The starting design is a 117-residue nanobody (VHH) that sits against helices and an adjoining loop of its target, a bacterial DUF2267 domain-containing protein. All structures and changes in binding described here come from computation, not measurement.

Target sequence: MSFMDLVQQVAANLEIDQGKAEKGIGAVLMALRMSLDPAGFAQVRLALPNCESLMGRALMSGARTGEMAALIGPTGLMAALAAAGYQKDDIPQLGRLVLEHLRPTIGTAQVEKFLQGAPALRG

Starting nanobody: EVQLVESGGGLVQPGRSLTLSCAASGFTFSTATMGWYRQAPGKQRELVAAIDVRGTEYADSVKGRFTISRDNAKNSIYLQMNSLRPEDTALYYCAAVLLGDVIRIYWGQGTQVTVSS

This is the structural model for those sequences.
Amino acid sequence: MSFMDLVQQVAANLEIDQGKAEKGIGAVLMALRMSLDPAGFAQVRLALPNCESLMGRALMSGARTGEMAALIGPTGLMAALAAAGYQKDDIPQLGRLVLEHLRPTIGTAQVEKFLQGAPALRG
Amino acid sequence: EVQLVESGGGLVQPGRSLTLSCAASGFTFSTATMGWYRQAPGKQRELVAAIDVRGTEYADSVKGRFTISRDNAKNSIYLQMNSLRPEDTALYYCAAVLLGDVIRIYWGQGTQVTVSS
């Protein structure tokens, strides 16, 4: 599934516009980047061309003070999603859609390890 | 060393236009996500516009009035601000997101825009 297919799938399933879908995906990818080692995230880059653009946009959307530490970790993920307009009830489905897209690439073990650190994304 | 230098701010009357510029150095400019933020006194800094290889995005309050653009040959982004209103008064910051080994947002020093009768 290509990058545009994932954006369209998230937008359709959550009944949100493309921009909001892109920001949600970017926030999840940012959290994955902080969870995976460099080799693991290199596989994500291969599966999702332009993933850095999505992360940059999500990060800019969530930044209010310009402090990067506030946007990394559990607080940063939730801040980016809130800034993009996500409600608590939407977040598990967002997580499921993105992580199931990536599971063939990064494997079940890494997905489950990531979800231990980001349980809000468990769909 | 990452540097972002804003220019083009000033005092203007409502309804007039300004163009802000941000010259960037110290990173790979053409693929970076960049944008403009603003901070009015006593308020939180807010995103005004962002640009990357996929396109642009704007805050609702400036849509239709402001345009962000990028010139890769000059390593610069611009903010064209039309139909300025007093509520656009703020310190405007250029920002860049770098996604190397460490994720960081870099900020310029800011350029003041004051819209007053």

Numbering runs sequentially along each chain and follows no antibody scheme. Binder T33, Y37 and V97 gather around target M60. CDR2 forms salt bridges, from D52 to target R57, R54 to target E22, and E57 to target K23 and R57. In CDR3, the backbones of L99 and G100 hydrogen-bond to target R33, while I103 and I105 add hydrophobic contacts. This design is the current lead until a mutant beats it, and only then are mutations carried forward.

The first mutant changes M to F at position 34, V to D at position 53 and E to Y at position 57. It comes out far behind in the prediction. Binder M34 and V53 only graze the target, whereas E57 pairs with target K23 and R57. Losing that charge is a plausible cost, but the mutant has no reliable pose, and the other mutations may share the blame.

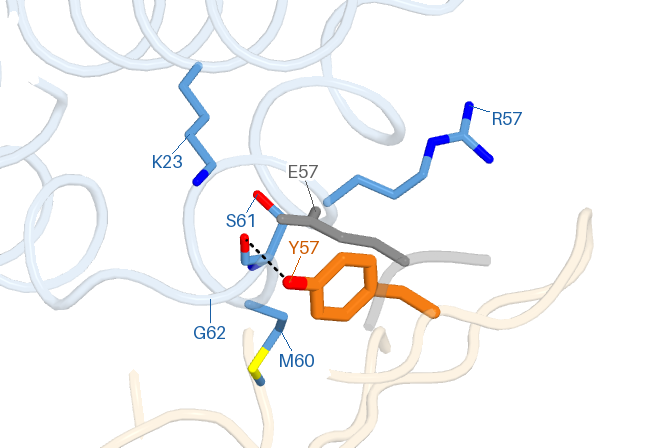
E to Y at position 57, with the old side chain in gray, the new one in orange, and target residues including K23 and R57 in blue. In every panel, a dashed line is a polar contact in that particular model; the text counts only contacts that most of the models share.

Changing G to L at position 35 and D to T at position 101 is expected to hurt greatly. Binder G35 brushes target M60, and D101 has no lasting partner. The mutant cannot be placed with confidence, perhaps because leucine needs more room than the glycine site offers.

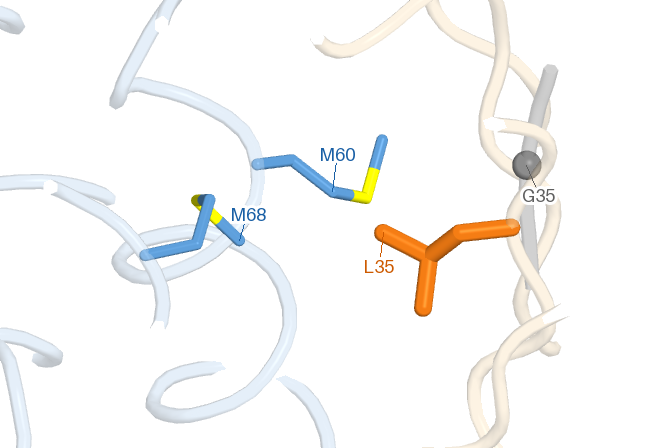
G to L at position 35, near target M60 and M68.

On its own, R to A at position 54 is disfavored by the calculation. The arginine lies against target F3 and S53 and pairs with target E22, though it is also close to the positive charge of target R57. Alanine leaves the pose uncertain, suggesting that in this design those contacts outweigh the repulsion.

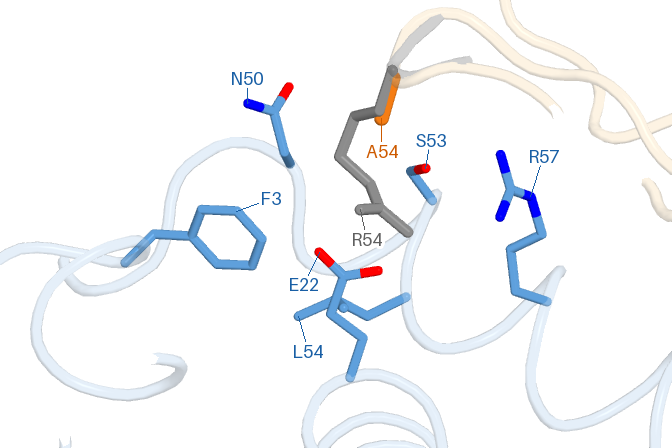
R to A at position 54, overlaid on the earlier pose beside target F3, E22, S53 and R57.

With G to S at position 55, V to L at position 97 and I to L at position 103, the modelled interaction gets much weaker. In the current lead, the G55 backbone bonds to target R57, V97 rests on target G56, L59 and M60, and I103 meets target R33 and M34. No dependable pose remains. Both leucines preserve hydrophobicity, so their shape, or the loss of glycine's flexibility, may be responsible.

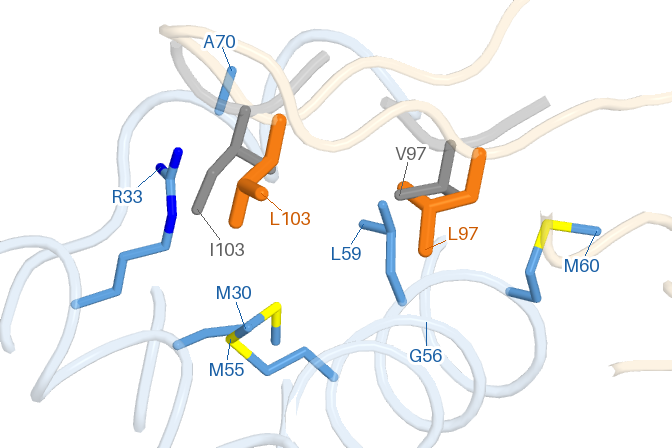
I to L at position 103 and V to L at position 97, with target R33, G56, L59 and M60.

A mutant combining D to S at position 52, V to S at position 53 and I to L at position 103 is expected to reduce affinity sharply. Binder D52 ordinarily engages target S53 and R57, with V53 making light contact nearby. The new pose is unresolved, so the effect of the serines cannot be separated from that of the leucine.

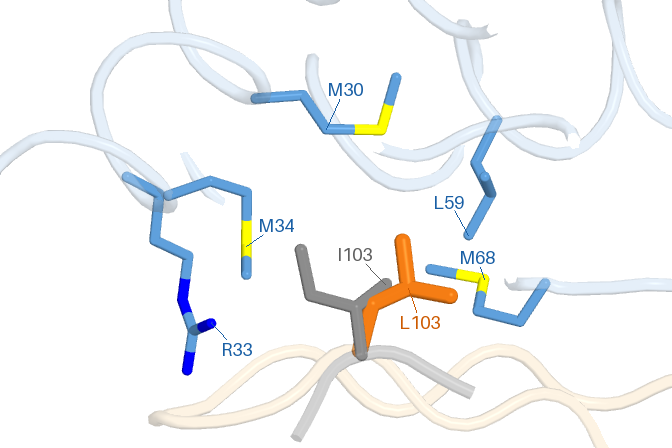
I to L at position 103, overlaid on the earlier pose near target M30, R33 and M34.

Changing T to N at position 56, V to I at position 97 and R to L at position 104 puts the mutant behind in the prediction. Of the original residues, only V97 is packed firmly against the target. An extra methyl group could crowd that spot, although without a trustworthy pose this is conjecture.

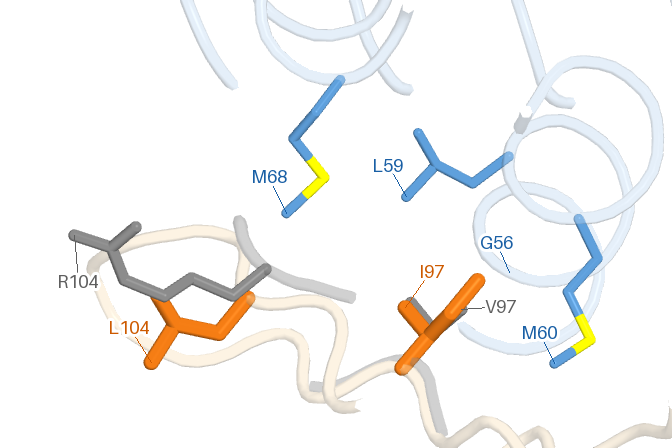
V to I at position 97 and R to L at position 104, with target G56, L59 and M60.

D to E at position 101 leaves predicted binding about the same. The longer acid just reaches target R33, while binder I105 slips off target L59. Neither shift appears to matter much, and the current lead keeps D101.

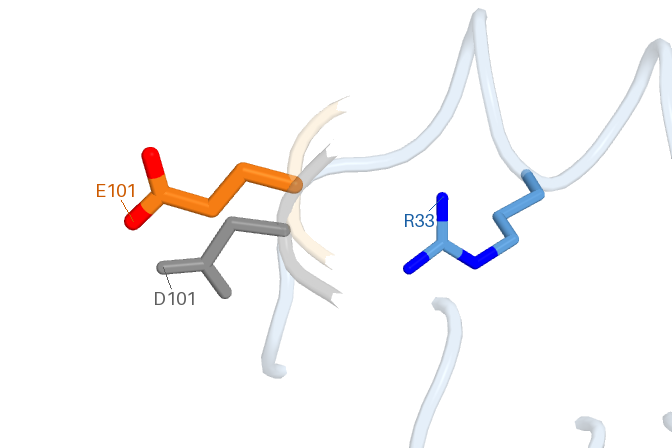
D to E at position 101, beside target R33.

The pairing of T to Q at position 33 with R to H at position 54 is expected to hurt. Binder T33 sits on target G56 and M60, where glutamine may be too long, and histidine is unlikely to reproduce arginine's salt bridge to target E22. The pose is uncertain, and either mutation could contribute.

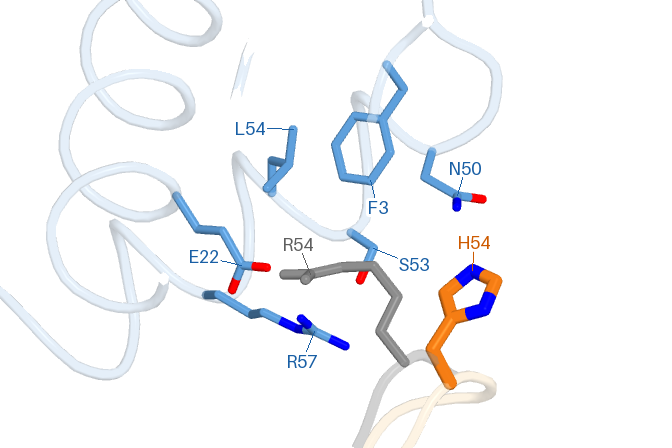
R to H at position 54, near target F3, E22, S53 and R57.

A mutant with R to A at position 54, L to F at position 99 and I to P at position 103 comes out ahead in the prediction. Where leucine packs against target E52 and M55, phenylalanine also reaches target M30, R33, G56 and L59. Proline trades isoleucine's contacts for the hydrophobic target residues M30, L59 and I72, and may stiffen CDR3. Binder Y37 moves its hydrogen bond from the backbone of target M60 to that of A63.

Binder A54 hardly touches the target, and alanine alone is disfavored there, so the gain probably comes from the CDR3 pair, though neither member is isolated. All three mutations enter the current lead.

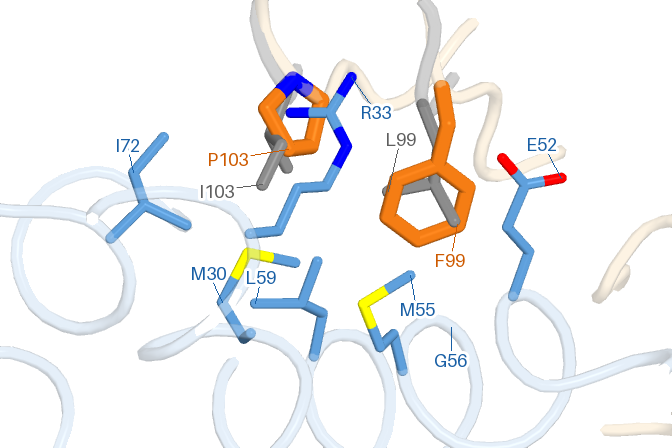
L to F at position 99 and I to P at position 103, among target M30, R33, M55, L59 and I72.

The modelled interaction changes with T to P at position 33, A to G at position 54 and V to Y at position 102: it gets weaker. In the current lead, T33 touches target G56 and M60 and bonds to the backbone of target S53, while the other two sites contribute little contact. Proline cannot donate a hydrogen bond and may distort CDR1, but there is no firm pose to confirm this.

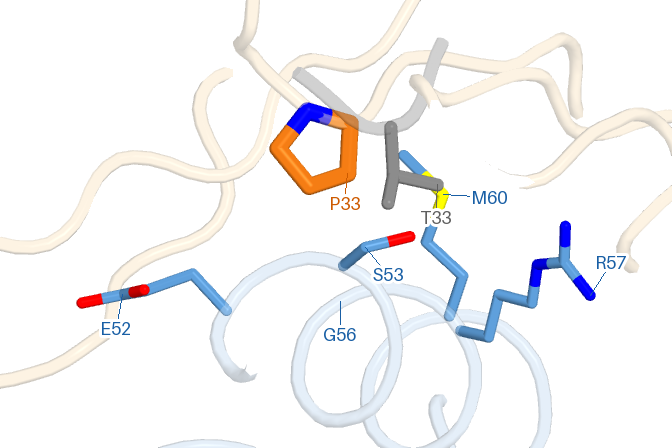
T to P at position 33, near target S53, G56 and M60.

Combining L to D at position 98 with V to G at position 102 is disfavored by the calculation. Neither original side chain holds the target steadily, and the replacements add only a light touch on target R33. The effect may be indirect, through loop shape, since binder T33 loses its bond to target S53, and Y37 gives up target T65 and moves its hydrogen bond back to target M60.

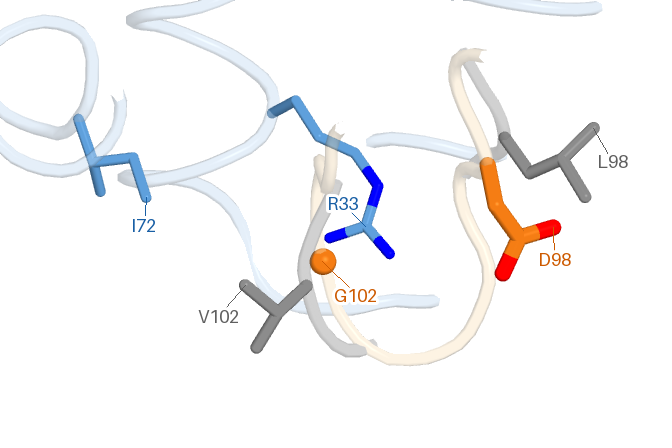
V to G at position 102 and L to D at position 98, with target R33 and I72.

G to Q at position 100, together with I to D at position 105, is expected to reduce affinity. Position 100 loses its backbone hydrogen bond to target R33. Position 105 loses target G66 and now sets a charge against the nonpolar target M68. Both are plausible penalties, and their shares are unknown.

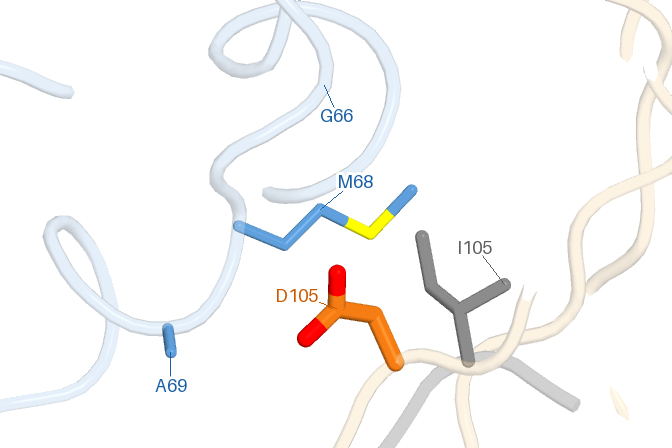
I to D at position 105, beside target G66, M68 and A69.

With D to T at position 52 and V to I at position 102, the modelled interaction gets much stronger. Threonine still lies against target R57 but gives up the salt bridge, while binder E57 regains its own bridge to that arginine and binder G55 loses its backbone bond to it. I102 merely brushes target R33. The arginine may be better served by this arrangement, but the contacts do not fully explain so large a gain. Both mutations join the current lead.

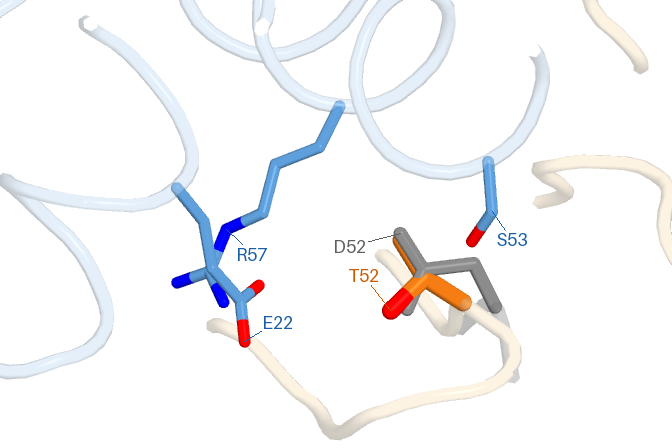
D to T at position 52, with target E22, S53 and R57.

The single mutation V to Y at position 97 is strongly disfavored by the calculation. Valine fits against target G56 and M60 in the middle of the interface. With tyrosine no convincing pose emerges, which suggests that the space cannot take a large ring.

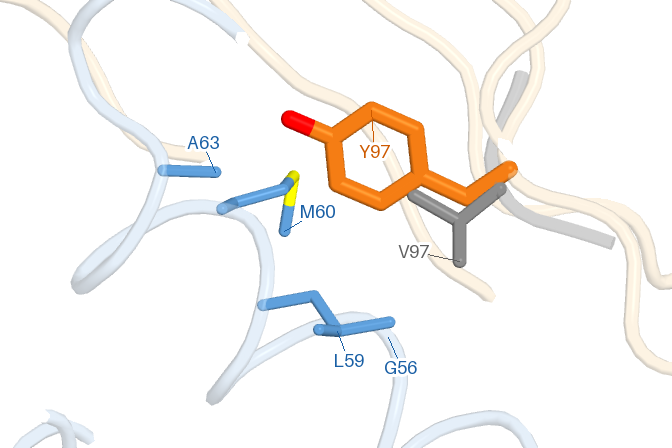
V to Y at position 97, near target G56, L59, M60 and A63.

A mutant carrying F to M at position 99 and P to N at position 103 falls far behind in the prediction. The two rings cover the target patch around M30, M55, L59 and I72. A flexible chain and a polar amide presumably cover it less well, and the complex no longer has a well-defined pose.

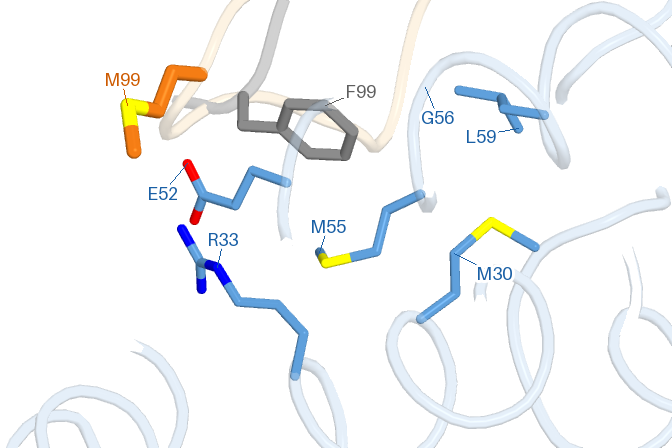
F to M at position 99, among target M30, R33, M55 and L59.

E to D at position 57 is expected to enhance affinity. The shorter acid keeps the salt bridges to target K23 and R57 but drops a hydrogen bond to target S61. Elsewhere, binder T33 loses its bond to target S53, and F99 no longer reaches target M30. These contacts do not explain the gain, though a less flexible side chain may hold the same charges at a lower entropic cost. The current lead takes on D57.

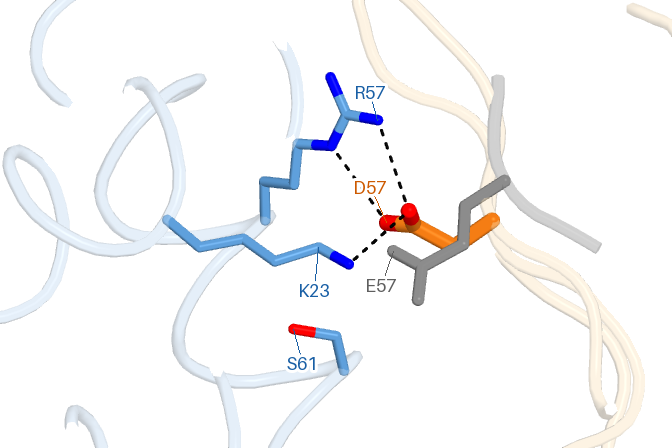
E to D at position 57, beside target K23, R57 and S61.

Changing G to E at position 55 and F to L at position 99 is expected to hurt badly. Binder G55 only skims target R57, while F99 makes broad contact, and the mutant has no settled pose. Returning to leucine probably sacrifices packing, but the starting design does dock with leucine, so replacing the glycine may matter too.

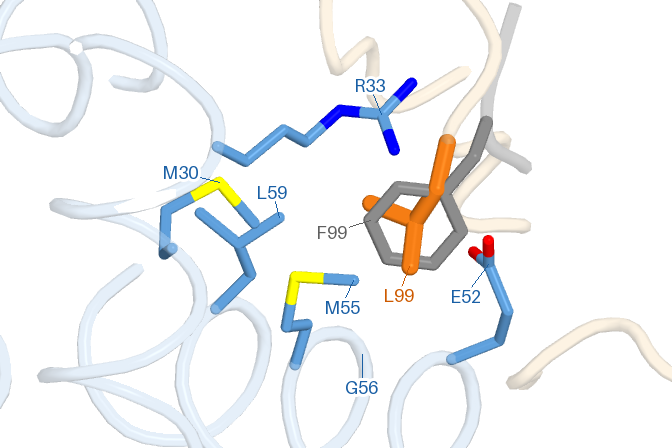
F to L at position 99, with target R33, E52, M55 and L59.

F to W at position 99 comes out behind in the prediction. Tryptophan retains phenylalanine's partners and adds target M30, while binder P103 shifts from target M30 to M68. The larger ring may displace its neighbor, so touching more of the target need not mean a better fit.

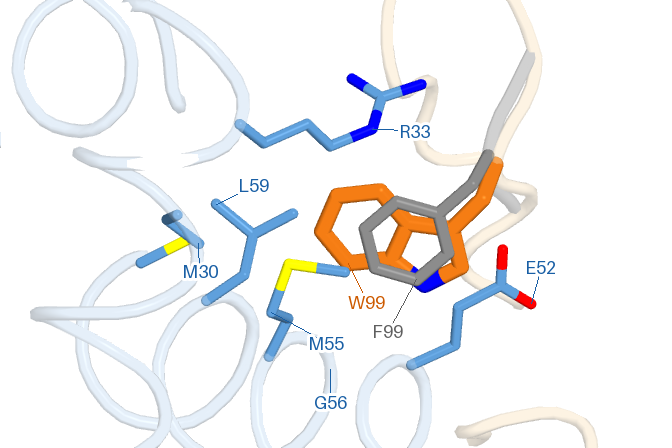
F to W at position 99, among target M30, R33, M55 and L59.

The best design overall carries D to T at position 52, R to A at position 54, E to D at position 57, L to F at position 99, V to I at position 102 and I to P at position 103. It comes out far ahead of the start in the prediction, with a confidently modelled interface.

Final nanobody: EVQLVESGGGLVQPGRSLTLSCAASGFTFSTATMGWYRQAPGKQRELVAAITVAGTDYADSVKGRFTISRDNAKNSIYLQMNSLRPEDTALYYCAAVLFGDIPRIYWGQGTQVTVSS

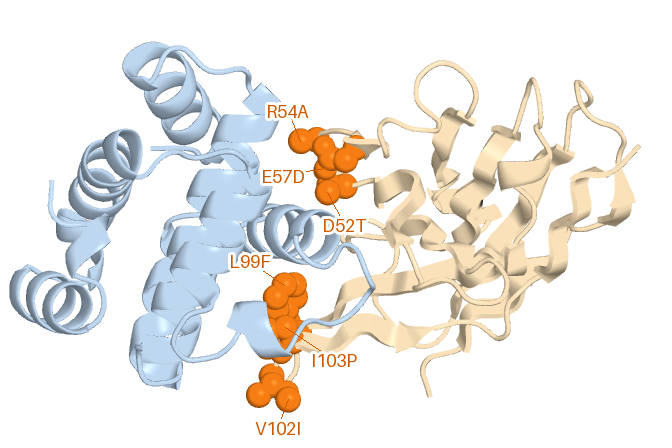
The whole final complex, with the target in pale blue, the binder in pale orange and the mutated side chains as orange spheres.

Against this target, the predictions favor close-fitting hydrophobic rings in CDR3: phenylalanine at binder position 99, in preference to tryptophan, paired with proline at 103 over target M30, M55, L59 and I72. In CDR2 they favor a short acid at 57 facing target K23 and R57, and a neutral threonine at 52, whose benefit is seen only alongside isoleucine at 102. Compact binder residues T33 and V97 surround target M60 together with framework Y37 and L47, while nonpolar I105 covers target G66 and M68.

The clearest thing to avoid is bulk at binder position 97. Mutants that replace the binder's glycines at 35, 55 or 100, or put a charge at 105, are also disfavored, although each of those mutations is tested only in combination with others.